# Antibody substitutions at a helical patch of holo-[acyl-carrier-protein] synthase

The surface this antibody Fv covered on Hydrogenobaculum sp. holo-[acyl-carrier-protein] synthase was mostly helical, with charged and hydrophobic side chains lying side by side and a few loop residues completing the patch. Every structure and binding outcome here was computed rather than measured.

Target sequence: MLGIDIIKNIRIAKALERFGYHFLNRVYTEYEINLCKMNVECLSGRFAAKEASIKAFSFLSIRRFSFRDFEVVKSKNGIPELRIKDAYINDFLKAQKLKPFISISHEKEFSVAVCYITKEERIC

Starting Fv: VH: QVQLQQSGPRLVRPSQTLSLTCAISGDSISKSLTVWSWIRQSPSRGLEWLGRTFYATLWDNEYAVSVKSRITVNPDTSRNQFTLQLNSVTPEDTALYYCARSVITIDKNGLDYWGQGTLVTVSS VL: QSALTQPASVSGSPGQSITISCTGTSSEPPDLFVVTWYQQHPDKAPKVLLYYDDQRASGVSSRFSGSKSGNTASLTISGLQAEDQADYHCSSDTDEEGLVFGGGTKLTVL

Structure prediction before any mutation:
């Protein structure tokens, strides 16, 4: 199950110009806002990752997902990782042995992200 | 302290181009999420936003619909200033012109520093 | 067509409270209607009073407060003082027209 999204970074900047913290609160979690603050590339990459995740998770046909169902965290290696905010969805993924992966890339004009949901190998 | 210093002619003949400059001190024109605007004020129209430029990974310009066909706002990063050019002026363009800054943060979204104002008269 | 409507004038006596309205059009959803308030004394540039409907700018007295209901934002000045006599402007950023100002309200302190 695969989702991809690309966004012009300026689109995020224009949303910040118009809506400020209202935009931030509608899209990002407190963790993400504290991590990115007002950094446009950080916010754009996470926006793209959340969109990609919404697209990938729509294949599960469970319910409609929104931006705040997903949280993009930084692992101890500095690598972005997807966290699911809904306990039921986390339990569903464990029962189905599915794990989501994300990747984010930036350029000066664009951010692109992918979300890939695949079978998790059994690890003890 | 941020200061905006305006310069340019105060009398312009009809059909000519009105040109104003706003020099910035205490801040950088290329600072991300900092918006540089031109506004004018007249007894008949009150305050009227004309356009703005800002930098967010790329430069972006936006202009008021009423003047869009005649206006250009240009940043000059080497001189830390920005300009207004308004073509084909008529006496209805007679107004007090301001340049202004806004900074977009989680708790601010308005024009916090203004230039001194330049009264421009369009007359033969 | 996102014109902002303000009353042309408002008056009050010292110590009273007054309210200045700023009404947008119904073409914007209410949760996307965000207002900034400015005070302008004669022969001076406007000064920001409130960001984001109700957040006071640095150095602005707590006598100034804001609220919003539907497509109408309100600026309230309590404990009216002679120095509050000024023009008051609201503004809102829009996708289609950019930054829009209201017509302004002249406050007279009696």
């Amino acid at each position: 199950m695969l989702g991809i999204d690309i966004i012009k970074n300026i689109r995020i900047a224009k949303a910040l110009e118009r809506f400020g913290y209202h935009f931030l609160n509608r899209v990002y979690t407190e963790y993400e806002i504290n991590l990115c603050k007002m950094n446009v590339e950080c916010l754009s990459g996470r926006f793209a990752a959340k969109e990609a995740s919404i697209k990938a998770f729509s294949f599960l046909s469970i319910r409609r997902f929104s931006f705040r169902d997903f949280e993009v965290v930084k692992s101890k290696n500095g690598i972005p990782e997807l966290r699911i905010k809904d306990a039921y969805i986390n339990d569903f993924l464990k029962a189905q042995k599915l794990k989501p992966f994300i990747s984010i890339s930036h350029e000066k004009e664009f951010s692109v992200a992918v979300c890939y949901i695949t079978k998790e190998e059994r690890i003890c | 302290q941020v200061q905006l210093q305006q310069s340019g002619p105060r009398l312009v003949r009809p059909s000519q181009t009105l040109s104003l400059t706003c020099a910035i001190s205490g801040d950088s024109i290329s600072k991300s999420l900092t918006v540089w605007s031109w506004i004018r004020q007249s007894p008949s129209r009150g305050l009227e936003w004309l356009g703005r430029t800002f930098y967010a990974t790329l430069w972006d310009n936006e202009y008021a619909v009423s003047v869009k066909s005649r206006i250009t706002v240009n940043p000059d990063t080497s001189r830390n200033q920005f300009t207004l050019q308004l073509n084909s002026v008529t006496p209805e363009d007679t107004a007090l012109y301001y340049c202004a800054r806004s900074v977009i943060t989680i708790d601010k979204n308005g024009l916090d520093y203004w230039g001194q104002g330049t009264l421009v008269t369009v007359s033969s | 067509q996102s014109a902002l409507t303000q009353p042309a004038s408002v008056s009050g006596s010292p110590g009273q409270s007054i309210t200045i309205s700023c009404t947008g059009t119904s073409s914007e959803p209410p949760d996307l209607f965000v207002v900034t308030w400015y005070q302008q004394h004669p022969d001076k540039a406007p000064k920001v009073l409130l960001y984001y409907d109700d957040q006071r700018a640095s150095g602005v007295s707590s006598r100034f407060s804001g609220s919003k209901s539907g497509n109408t934002a309100s600026l309230t000045i309590s404990g009216l003082q002679a120095e509050d006599q000024a023009d008051y402007h609201c503004s809102s950023d829009t996708d289609e027209e950019g930054l829009v100002f209201g017509g302004g309200t002249k406050l007279t302190v009696l």

HC and LC mark the binder's heavy and light chains, and unprefixed residues belong to the target. Numbering is sequential along each chain, not an antibody scheme.

In the starting model, HC L33, HC F54 and HC I104 together covered target I10, A13 and L16. HC R52 paired with E17, while LC E28 and LC D95 paired with R18. Each variant was built on and compared with the incumbent, the best design so far.

## HC F54Y + HC T105V

Consider HC F54Y + HC T105V, which sharply worsened predicted binding. HC F54 had rested against I10 and A13, while HC T105 only grazed M38. The variant had no reliable pose to explain the loss, and neither substitution could be singled out.

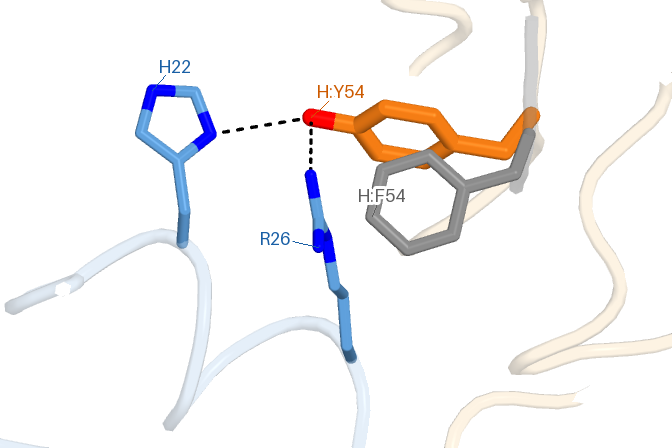
HC F54Y near target H22 and R26, with the old binder laid onto the new pose (old side chain gray, new orange, target blue). Only one of the repeated predictions is pictured each time, with dashes for its possible hydrogen bonds; the text follows the consensus of the predictions, so the two can differ.

## HC D60L + LC Q55F

Modelling HC D60L + LC Q55F suggested much poorer binding. HC D60 had touched I10 and formed a salt bridge with K14, whereas LC Q55 had no stable partner. Leucine cannot keep that bridge, but the new pose was too uncertain to establish a cause.

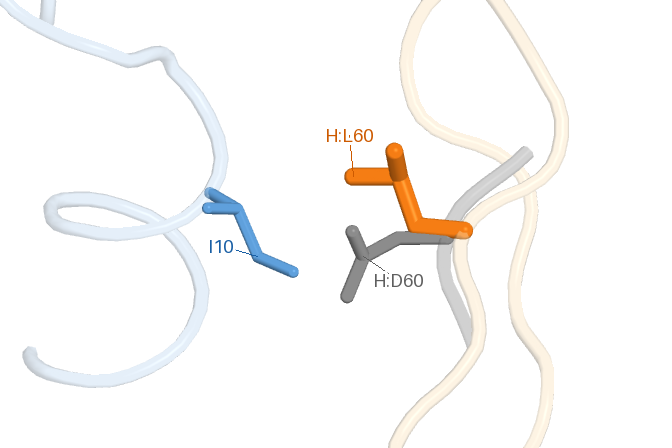
HC D60L beside target I10, with the old binder laid onto the new pose.

## LC V34Y

The predicted effect of LC V34Y was a large drop in target engagement. This CDR-L1 valine had just brushed H22, and the variant could not be placed reliably. Tyrosine may have been too bulky for the space.

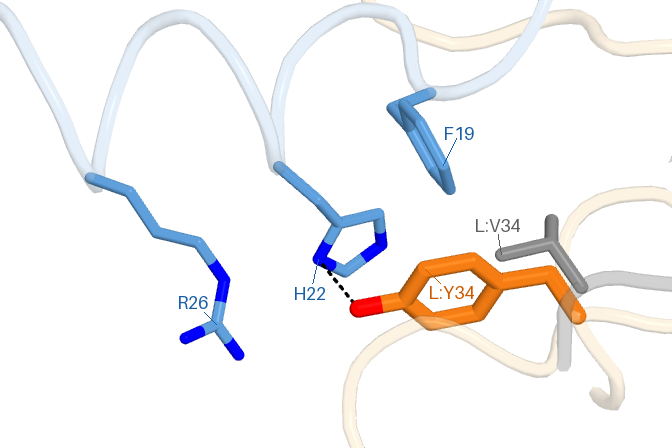
LC V34Y with target F19, H22 and R26.

## HC I104Q

With HC I104Q, computed binding fell far below the incumbent's. The CDR-H3 isoleucine had lain against L16 and E17, and glutamine left no convincing pose. A polar amide was probably a poor cover for L16 and the carbon stem of E17.

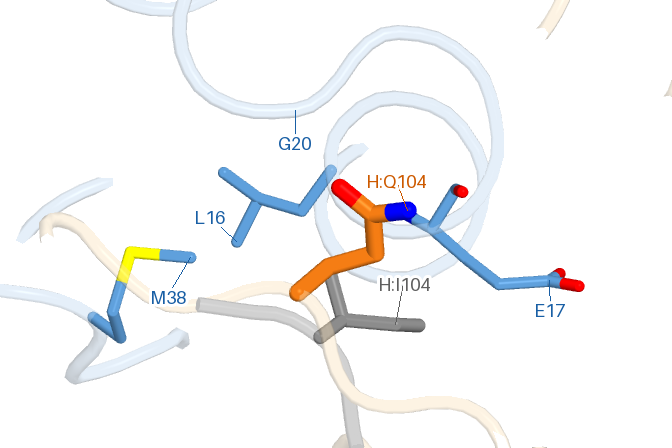
HC I104Q with target L16, E17, G20 and M38.

## HC L58R + LC Q55E

Predicted affinity for HC L58R + LC Q55E was greatly diminished. HC L58 had leaned on E109, and LC Q55 had no lasting contact. Arginine might seem a natural partner for E109, but no trustworthy pose emerged to show such a pair or explain the loss.

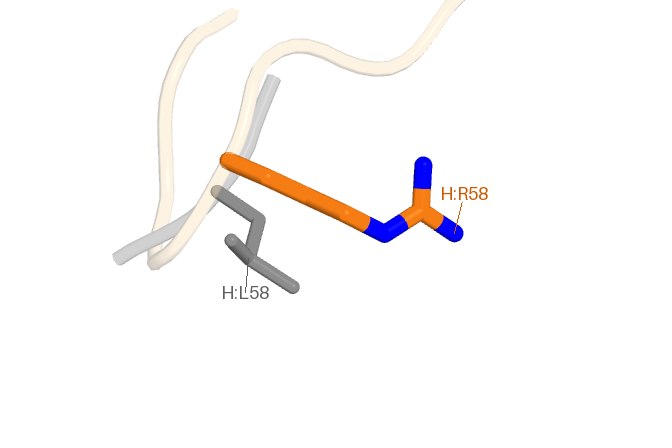
HC L58R, with the old binder laid onto the new pose and no target residue close enough to draw.

## HC K31R + HC I106R

Consider HC K31R + HC I106R, which left predicted binding about the same. HC 31 had no consistent partner either way. HC R106 kept isoleucine's contact with Y21, added a hydrogen bond to it, reached I33 and formed a salt bridge with E30. Meanwhile, HC L33 lost A13 and LC Y52 lost Y21, perhaps offsetting those gains. The starting design remained the incumbent.

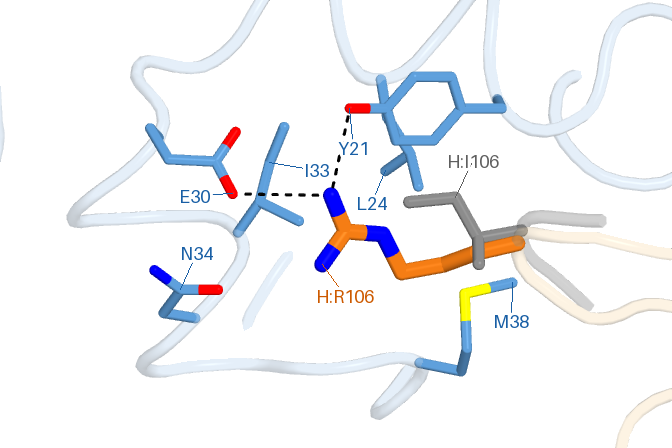
HC I106R with target Y21, L24, E30 and I33.

## HC V35N + LC L32M

Modelling HC V35N + LC L32M pointed to far weaker binding. HC V35 had skimmed E17, and LC L32 had sat against F19. Either substitution could have disturbed the fit of its loop, but without a dependable pose the cause stayed open.

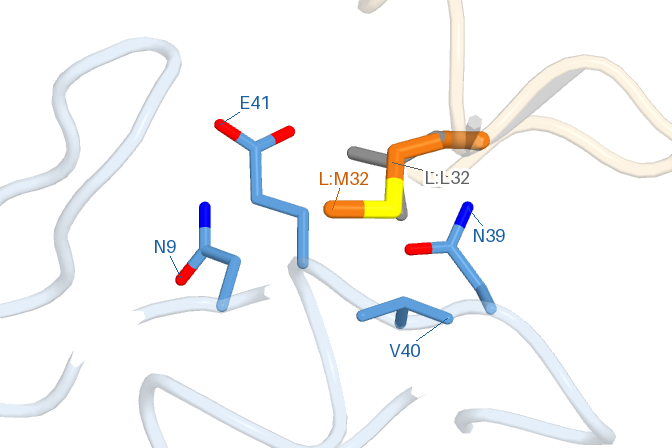
LC L32M near target N9, N39, V40 and E41, with the old binder laid onto the new pose.

## LC D93L

The predicted effect of LC D93L was a large gain in target engagement. The CDR-L3 aspartate had touched R18 but held its negative charge close to E17. Leucine nestled against both residues, with a backbone hydrogen bond to R18, and HC N109 and LC L32 gained hydrogen bonds to E17 and R18, respectively. Removing the repulsion probably let the loops settle onto this helix. This variant became the incumbent.

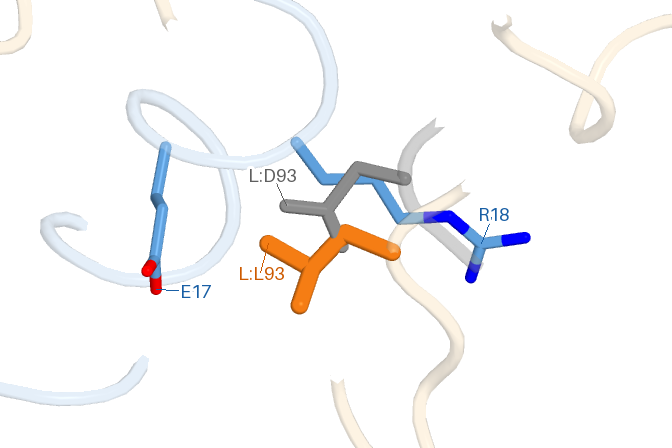
LC D93L with target E17 and R18.

## HC I106D + HC D107T

With HC I106D + HC D107T, computed binding went up. HC D106 kept the contact with Y21 and added a hydrogen bond between their backbones, while HC 107 had no regular partner before or after. Since that bond needs no particular side chain, the pair may have helped by reshaping CDR-H3. Both substitutions were carried forward.

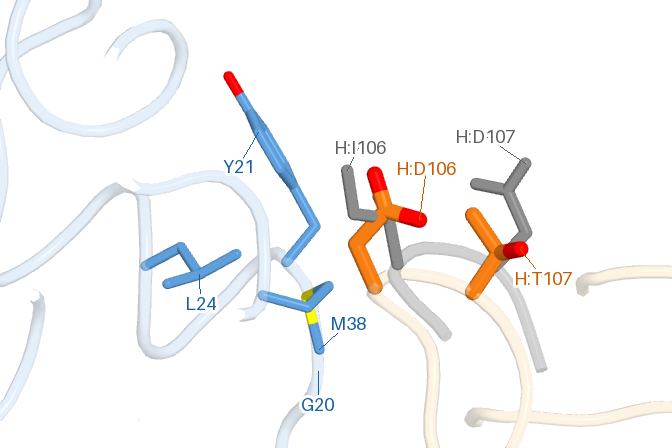
HC I106D + HC D107T with target G20, Y21, L24 and M38.

## HC K31R + HC D106R

Predicted affinity for HC K31R + HC D106R improved over the incumbent. HC R106 preserved the backbone bond to Y21 but lay against L24, and LC Q55 came to rest on Y21. HC 31 still lacked a stable contact. The same two arginines had been neutral in the starting design, so their value apparently depended on the intervening substitutions. This variant became the incumbent.

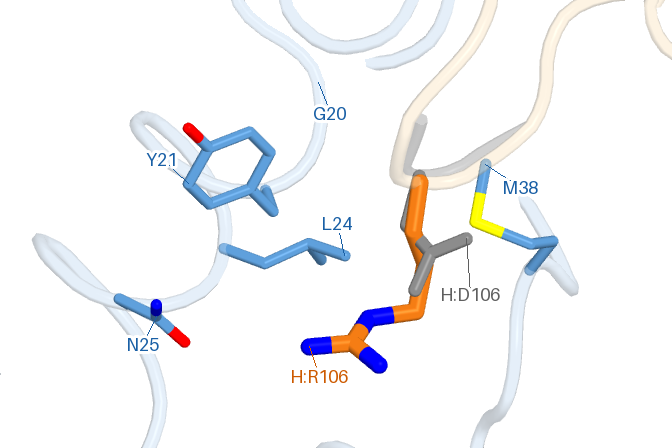
HC D106R with target G20, Y21, L24, N25 and M38.

## HC F54I + LC D53N

Consider HC F54I + LC D53N, which hardly moved predicted binding. The phenylalanine had spanned I10, A13, K14 and E17, whereas isoleucine only grazed I10. LC 53 had no lasting partner in either form. Salt bridges from HC R52 and HC D60 disappeared, but HC E62 paired with K14 and HC T57 hydrogen-bonded to N9, possibly compensating. The incumbent stayed.

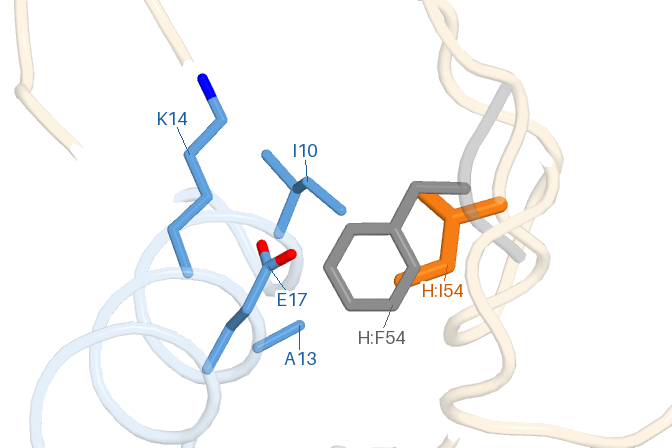
HC F54I with target I10, A13, K14 and E17.

## HC R106G + LC Q55E

Modelling HC R106G + LC Q55E suggested poorer binding. Glycine kept the backbone bond to Y21 but gave up L24, and LC E55 lost glutamine's hydrogen bond and packing with Y21. Salt bridges from HC R52 and HC D60 also broke. Thinner coverage of Y21 and L24, or a floppier CDR-H3, could account for the decline.

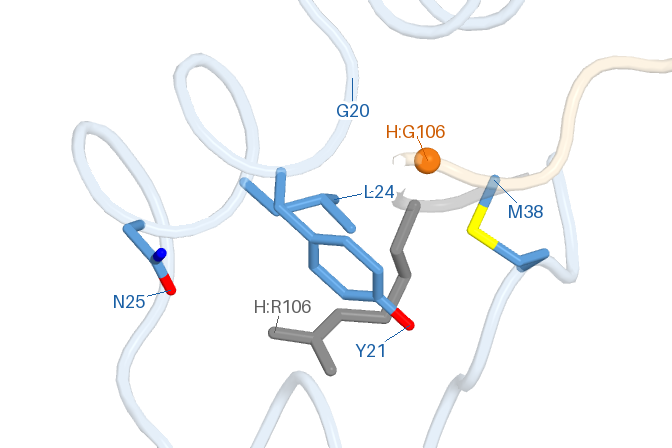
HC R106G with target G20, Y21, L24, N25 and M38.

## HC D60Y

Predicted target engagement with HC D60Y was comparable to the incumbent's. Tyrosine still touched I10 but surrendered the salt bridge to K14, which HC E62 took over. That handover may explain the tolerance. The substitution was not kept.

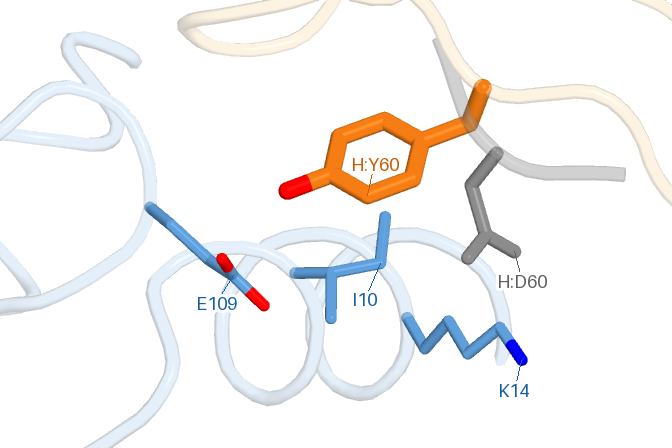
HC D60Y with target I10, K14 and E109.

## HC T57Y + LC Y52D

With HC T57Y + LC Y52D, computed binding dropped steeply. HC Y57 touched N9, V40 and K108 but lacked threonine's hydrogen bond to the K108 backbone. LC Y52 had covered R18, F19 and G20 and hydrogen-bonded to the backbone of L16, E17 and G20, and aspartate held none of these contacts. Uncovering that helix end was a plausible cause, though neither substitution was tested alone.

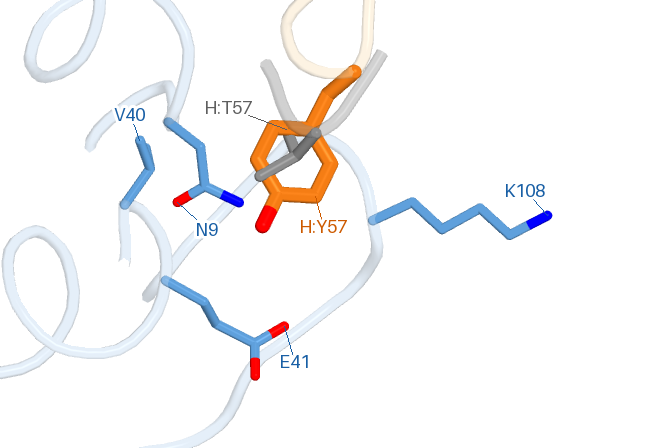
HC T57Y with target N9, V40, E41 and K108.

## HC T105F

Predicted affinity for HC T105F was severely reduced. Threonine had only brushed G20 and M38, while phenylalanine pressed against both, plus L16, Y21 and L24. However, HC L33 lost A13, M38 and V40. The ring seemed to win its contacts by displacing a well-seated neighbor.

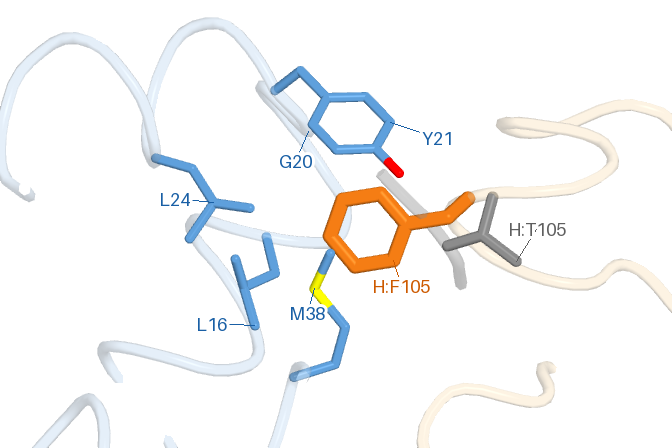
HC T105F with target L16, G20, Y21, L24 and M38.

## HC T107D + LC Q55K

Consider HC T107D + LC Q55K, which left predicted binding roughly level. HC 107 skimmed Y21 in both forms. LC K55 stayed against Y21 without glutamine's hydrogen bond, and HC R106 shifted from L24 to Y21. These looked like even trades, and the incumbent stood.

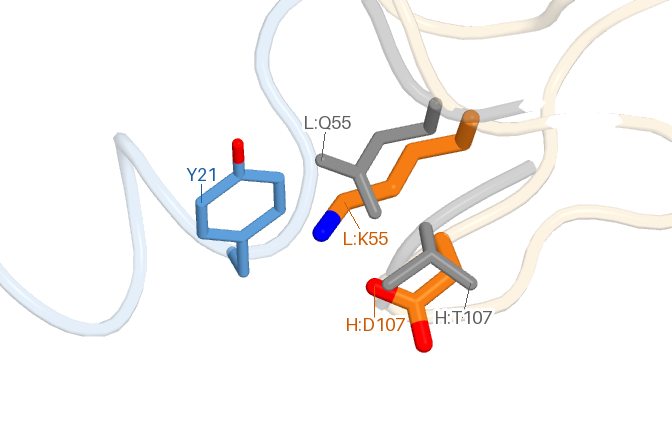
HC T107D + LC Q55K with target Y21.

## LC Y52L

Modelling LC Y52L suggested essentially unchanged binding. Leucine lost tyrosine's hydrogen bonds but covered F19, G20 and Y21, while HC R106 gained E30 and I33. Nonpolar coverage may therefore have mattered more here than the hydroxyl. The substitution was not carried forward.

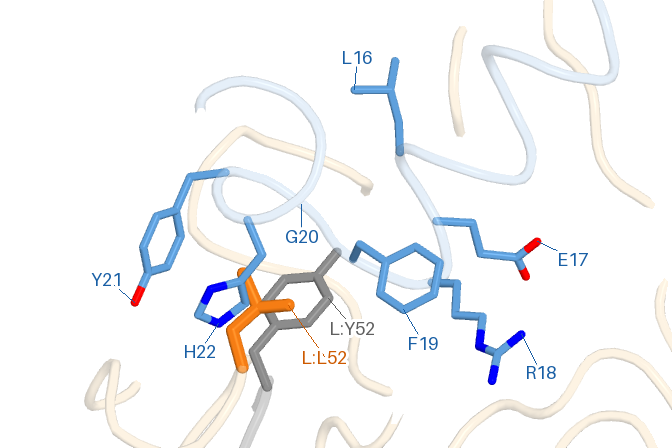
LC Y52L with target L16 through H22.

## The resulting design

The best design carried HC K31R + HC I106R + HC D107T + LC D93L. It was predicted to bind far better than the start, with a confidently modelled interface.

Final Fv: VH: QVQLQQSGPRLVRPSQTLSLTCAISGDSISRSLTVWSWIRQSPSRGLEWLGRTFYATLWDNEYAVSVKSRITVNPDTSRNQFTLQLNSVTPEDTALYYCARSVITRTKNGLDYWGQGTLVTVSS VL: QSALTQPASVSGSPGQSITISCTGTSSEPPDLFVVTWYQQHPDKAPKVLLYYDDQRASGVSSRFSGSKSGNTASLTISGLQAEDQADYHCSSLTDEEGLVFGGGTKLTVL

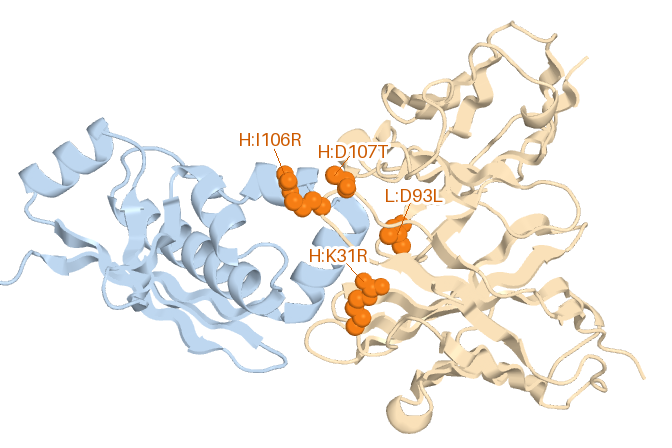
The final complex, with the target pale blue, the binder pale orange and side chains that differ from the start as orange spheres.

## What this target wants from a binder

The predictions favored nonpolar side chains around L16, E17 and R18. The clearest evidence came from single substitutions: leucine beat aspartate at LC 93, and isoleucine beat glutamine at HC 104. HC L33, HC L58, LC L32 and LC V34 supplied further packing, while HC R52 matched the charge of E17, and LC E28 and LC D95 that of R18.

Near Y21, the models favored a backbone hydrogen bond from HC 106, with arginine there in the best combination, and tyrosine or leucine at LC 52. HC 54 accepted isoleucine and HC 60 accepted tyrosine, each with HC E62 taking over K14, although earlier paired substitutions involving those positions fared badly.

The predictions argued against an acid beside E17 at LC 93, a polar residue at HC 104, and aromatic bulk at HC 105 or LC 34. Less certainly, because they came in pairs, they also disfavored arginine at HC 58, aspartate at LC 52 and glycine at HC 106.